# Side-chain swaps in a minibinder against a Flavobacteriales histidine phosphatase family protein

Target sequence: MRTLLLTRHAKSSWDDPRQSDFDRPLNARGERDAPAMAERFVRRGLPPPLLVSSTARRAWQTAQAFASALAIPERDIVPVPKAYHAVEDTLLDIVHALPDSATTVMLFGHNPGISGFAYVLCRATGEMATCHTVCLGLDVQRWADVGRGAGRLLWEDFPKLH

Starting binder sequence: MSVLEEAKEAMRGLSEAQLELLARLVAALARGDEDKLEDVVEEIPSRFDENNPATARFFEAIIGVIELLQDPEHRGANARELRAELERLRS

The target was a histidine phosphatase family protein from a Flavobacteriales bacterium. Its site consisted mostly of loops, with basic residues (R8, K11, R18, R24, R29, K160), histidines (H9, H85, H110) and the nonpolar rings of W14 and P17. The 91-residue binder faced it with helices 3 and 4.

All structures and binding outcomes were computed, and none was measured. Each mutant was built on, and compared with, the best design at that point, called the current lead.

## E42K and Q70M

Predicted affinity fell steeply with E42K and Q70M. Binder E42, on helix 3, had formed a salt bridge with target R8 and a hydrogen bond with H9, while Q70, on helix 4, had hydrogen-bonded to the target's W14 backbone. The mutant could not be placed reliably. A lysine beside R8 probably introduced repulsion, although methionine also removed a polar amide.

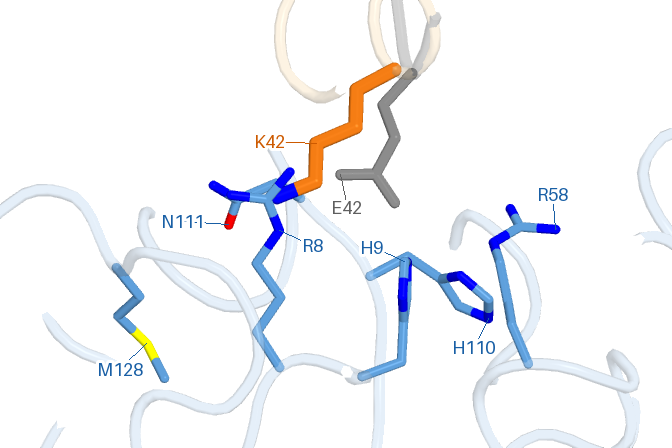
E42K overlaid on the earlier pose near target R8, H9 and N111, with the old side chain gray, the new one orange and target residues blue. Here and below, any dashes link polar atoms that lie close in one sampled model; some don't hold up in repeat predictions, and the text doesn't count them.

## E38L and D39Y

E38L with D39Y was a large predicted regression. Binder E38 had lain against target K11 and T130 and hydrogen-bonded to S12, and binder D39 had paired with target R8. No dependable binding mode emerged, plausibly because leucine cannot make those hydrogen bonds and tyrosine offers no countercharge.

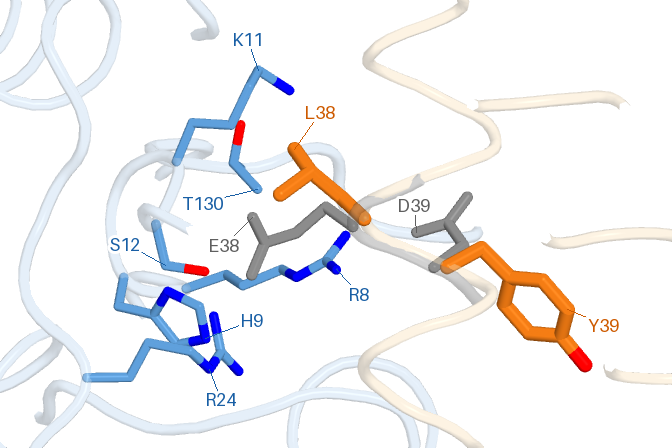
E38L and D39Y overlaid on the earlier pose near target R8, K11, S12 and T130.

## D35A and E67R

D35A and E67R likely made a far poorer binder. Binder D35 had formed salt bridges with target K11, R29 and K160, as had binder E67 with target R18. The mutant's position was uncertain. Removing one acid and reversing the other presumably spoiled the charge match on both helices.

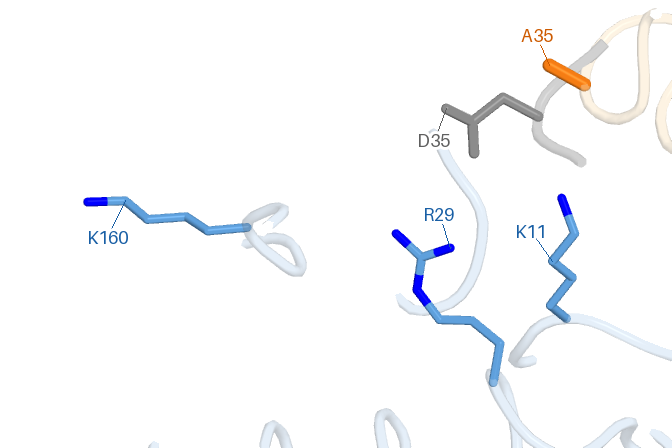
D35A beside target K11, R29 and K160.

## L37M and V41G

The L37M, V41G mutant showed greatly improved predicted binding and became the current lead. Both original side chains had rested against target W14. M37 kept that contact, whereas G41 only grazed target W14, D21 and R24. Binder E38 gained a salt bridge with target R24, and binder P45 and E50 reached target D21 and S20, respectively. Removing the valine may have let helix 3 settle closer, but neither swap was tested alone.

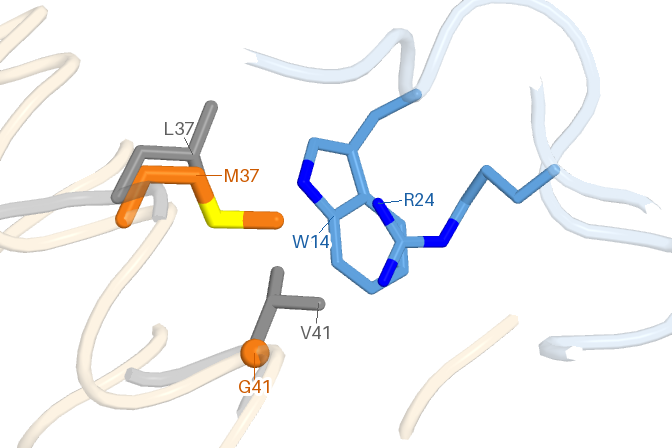
V41G and L37M beside target W14 and R24.

## D35R and E42N

Computed affinity declined sharply with D35R and E42N. In the current lead, D35 paired with target K11 and K160, and E42 with target R8. The mutant yielded no trustworthy complex. Arginine would be expected to repel the lysines, and the shorter, neutral asparagine cannot form a salt bridge.

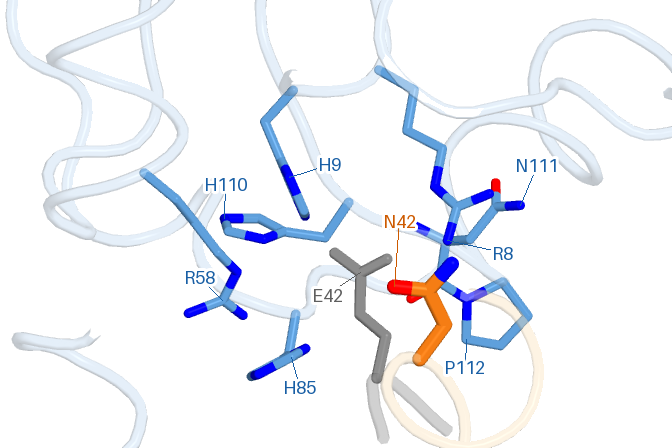
E42N overlaid on the earlier pose near target R8, H9 and N111.

## E42A and I63Y

E42A with I63Y was a major setback in predicted binding. Binder E42 had engaged target R8, H9 and N111, and binder I63 had leaned on target R18. Alanine removed the carboxylate, a plausible cause, but without a reliable model a poor fit of the tyrosine could not be excluded.

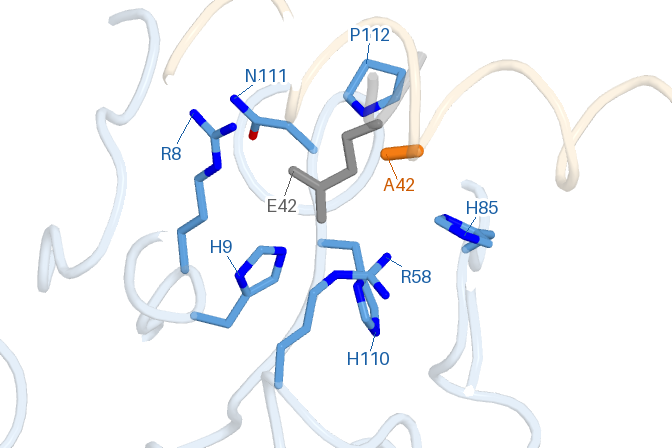
E42A among target R8, H9, H110 and N111.

## E38Q and S46L

With E38Q and S46L, the binder was predicted to be weaker than the current lead. Q38 retained the hydrogen bonds to target S12 but lost the salt bridge with R24. L46 lay against target P112, which serine had only brushed. Binder I44 gained contact with target W14, while binder E50 let go of target S20 and D21. The lost charge or the lost loop contacts may have outweighed the added packing.

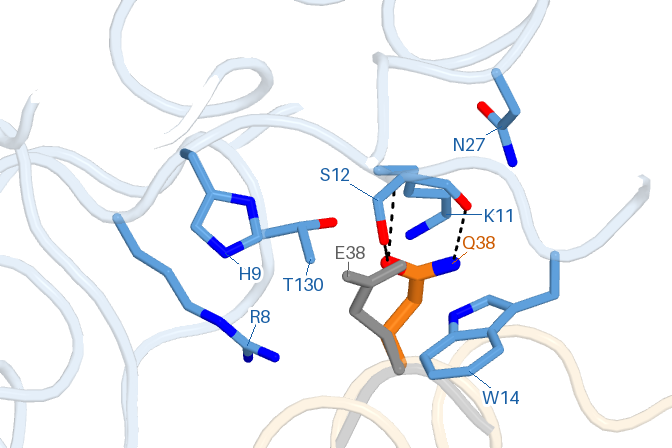
E38Q near target K11, S12 and T130.

## M37F and E42D

The M37F, E42D mutant showed greatly reduced binding in the prediction. Binder M37 had touched target W14, and E42 had reached target R8 and H9, but the new complex was too uncertain to interpret. Aspartate keeps the charge and is one carbon shorter, so reach may matter at position 42. The rigid phenylalanine could also have been responsible.

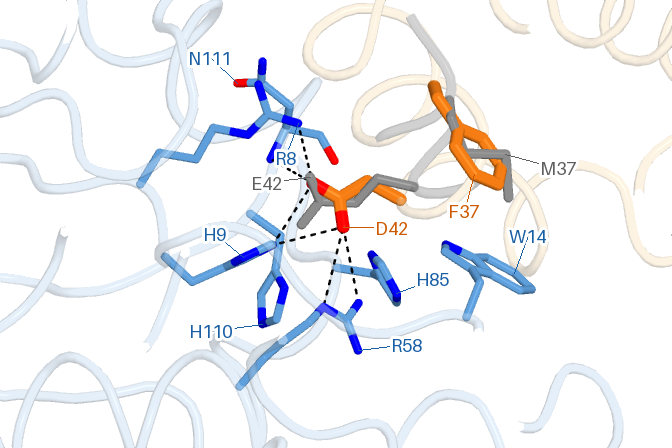
E42D and M37F near target R8, H9 and W14.

## E50L and E67R

Modelled affinity declined with E50L and E67R. E50, in a binder loop, had touched target S20 and hydrogen-bonded to the D21 backbone, and binder E67 had touched target P17 and paired with R18. Neither replacement held a lasting contact. Binder E60 picked up a salt bridge with target R18, which may have partly compensated.

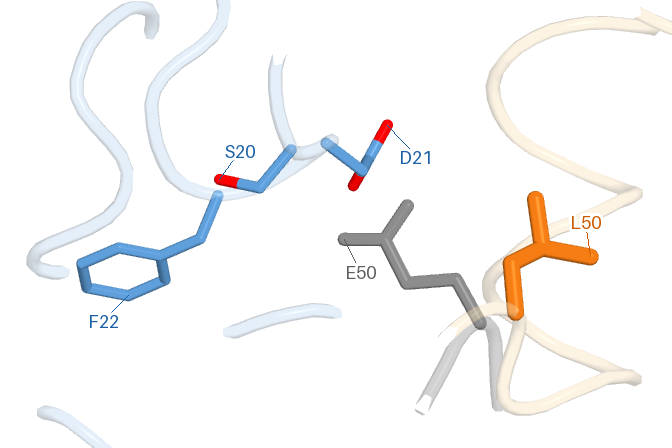
E50L beside target S20, D21 and F22.

## E50L and E67D

E50L with E67D was a predicted regression from the current lead. D67 preserved the salt bridge with target R18, though not the contact with P17, and L50 again failed to engage the target. Because the charge at 67 was retained, the loss of binder E50's backbone hydrogen bond became a likelier explanation.

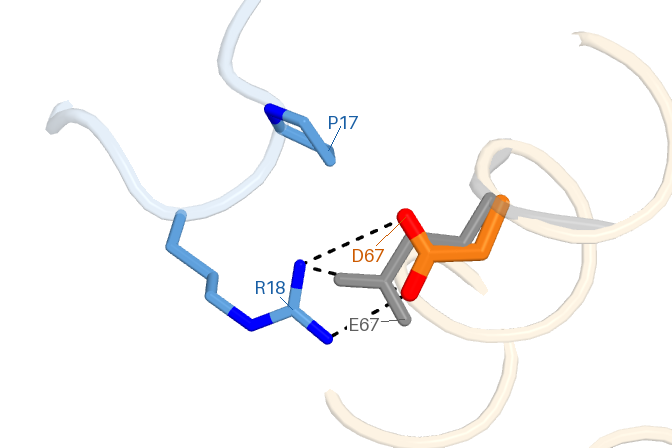
E67D beside target P17 and R18.

## D35Q and I63W

D35Q and I63W were expected to give a much poorer binder. Q35 hydrogen-bonded to target K11, where aspartate had formed salt bridges with K11 and K160. W63 extended its packing from target R18 to P17, and binder E42 gained contact with target H85, but binder E67 lost its bridge to R18. The extra packing apparently did not repay the lost charge pairs.

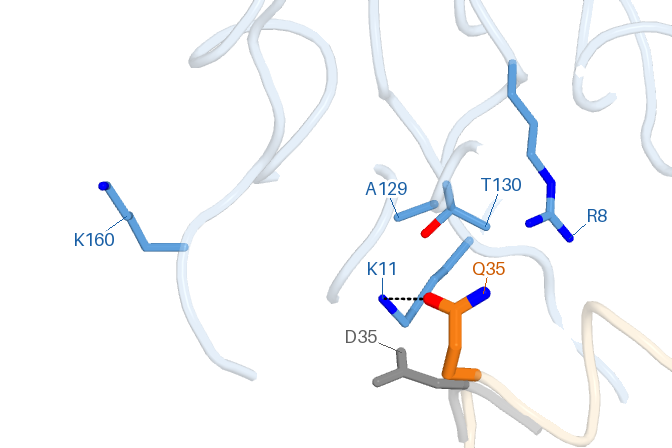
D35Q near target K11, T130 and K160.

## M37W and E42Y

The M37W, E42Y mutant showed far weaker computed binding. Large aromatics replaced the methionine against target W14 and the glutamate at target R8 and H9, and no credible arrangement was found. Crowding and the loss of charge were both plausible causes.

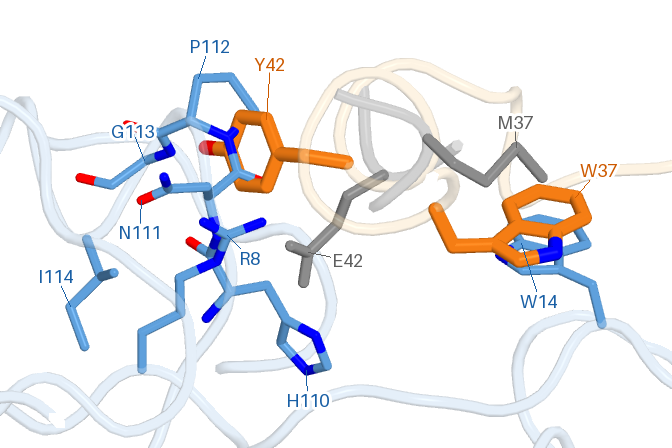
E42Y and M37W overlaid on the earlier pose near target R8, W14 and N111.

## E34D and T55N

Predicted affinity improved with E34D and T55N, and this mutant became the current lead. Binder E34 had rested against target K11, which the shorter D34 scarcely reached. Position 55, in a binder loop, had no persistent target contact before or after. The contacts did not explain the gain.

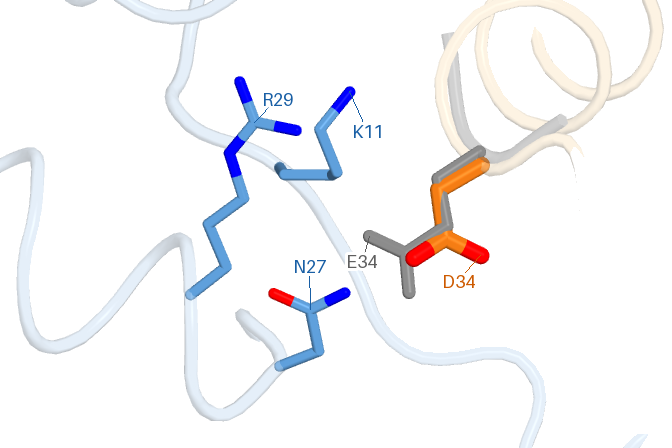
E34D beside target K11, N27 and R29.

## M37L and E50L

M37L with E50L was a step back in modelled binding. Restored L37 met target W14, as methionine had, whereas L50 gave up the contacts with target S20 and D21. E50L had now accompanied a decline with three different partners, which suggested, without isolating it, that the glutamate helped secure this loop.

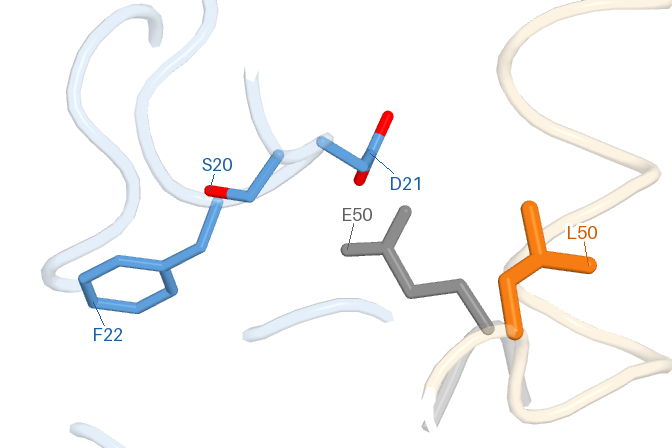
E50L near target S20, D21 and F22.

## P45Y and I62V

P45Y and I62V gave a binder predicted to be stronger, which became the current lead. Binder P45 had contacted target D21 and H85, while Y45 lay against D21 and W14. Position 62 made no stable target contact in either form. Binder I63 and E67 gained packing against target P17, and Q70 added a hydrogen bond to the target's D15 backbone. Aromatic packing on W14, or removal of a proline from helix 3, could explain the gain, although I62V may have contributed.

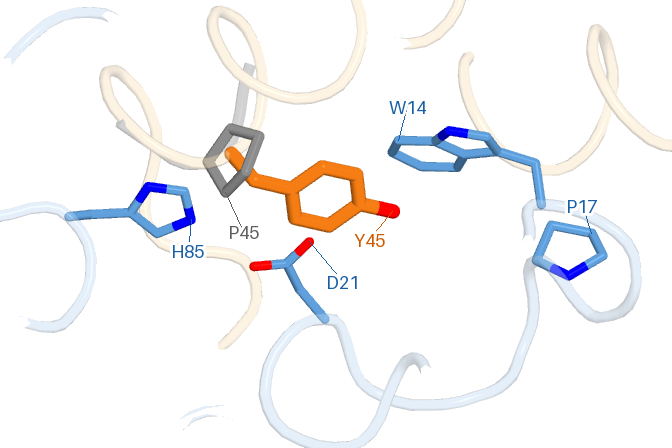
P45Y among target W14, P17, D21 and H85.

## D34E and M37H

The D34E, M37H mutant showed essentially unchanged predicted binding and was not retained. Restored E34 regained its packing against target K11 and formed a salt bridge with R29, while H37 took over the contact with target W14. The added salt bridge brought no net benefit, though the two swaps may have offset each other.

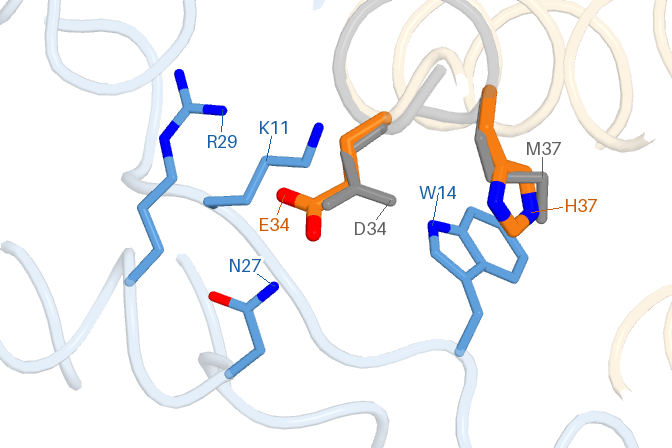
D34E and M37H near target K11, W14 and R29.

## N51H and F58V

Computed affinity stayed about level with N51H and F58V, and the current lead was kept. Neither binder position had engaged the target consistently. H51 only skimmed target S20, V58 remained uninvolved, and binder E50 came near the like charge of target D21. The result fitted a peripheral role for both positions.

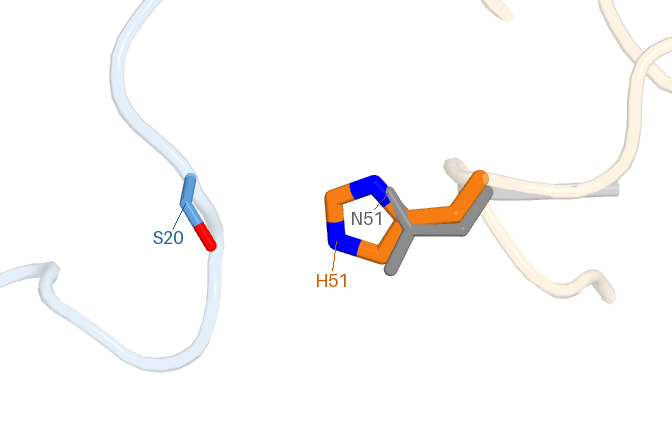
N51H beside target S20.

## D34E and D39W

D34E with D39W was a predicted regression. E34 again lay against target K11, while W39 exchanged the salt bridge with target R8 for contacts with N111 and E127. Binder E38 and E42 also lost their packing against target K11 and H9, respectively. The bulky, neutral indole may have disturbed the neighbouring acids as well as removing a charge pair.

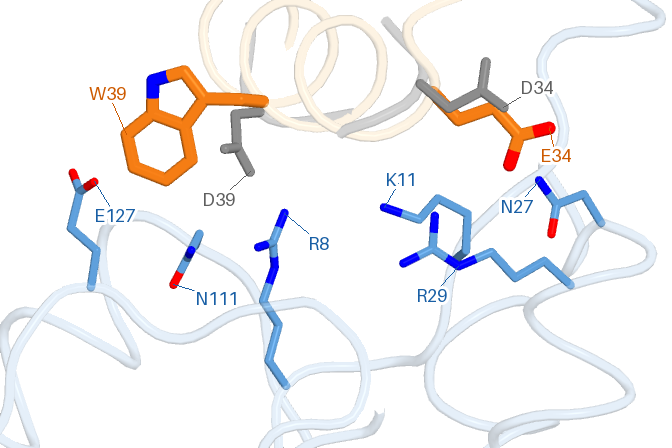
D39W and D34E near target R8, K11, N111 and E127.

## The final design and the target's preferences

The best design was the P45Y, I62V mutant, which also carried L37M, V41G, E34D and T55N. It was predicted to bind far better than the starting design, and its interface was modelled with confidence.

Final binder sequence: MSVLEEAKEAMRGLSEAQLELLARLVAALARGDDDKMEDVGEEIYSRFDENNPANARFFEAVIGVIELLQDPEHRGANARELRAELERLRS

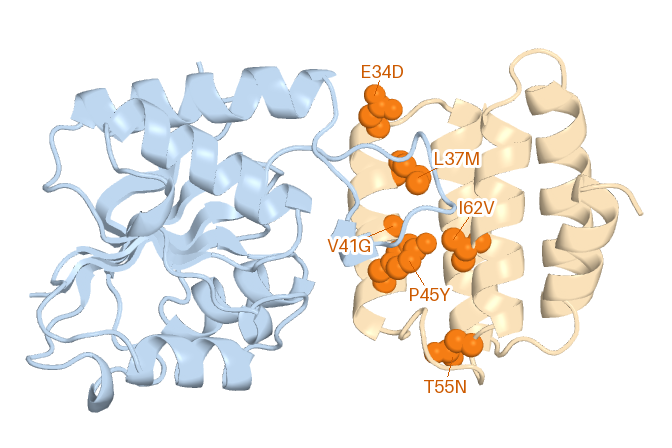
The final complex, with the target pale blue, the binder pale orange and side chains that differ from the start as orange spheres.

The predictions favored an acidic face on binder helix 3: D35 for target K11 and K160, E38 for target S12 and R24, D39 for target R8, and E42 for target R8 and H9. Every mutant that replaced D35 or E42 fared far worse, even with aspartate at 42, although each carried a second swap.

Around target W14, they favored a medium-sized side chain such as methionine at binder position 37, together with glycine at 41 and tyrosine at 45. Farther out, the favored binder kept E50 against target S20 and D21, nonpolar I63 and I66 against target P17, acidic E67 opposite target R18, and Q70 to hydrogen-bond with the target backbone at W14 and D15.

The predictions argued against neutralizing or reversing these interface acids, placing leucine at binder position 50, and accepting extra hydrophobic bulk at the cost of a salt bridge.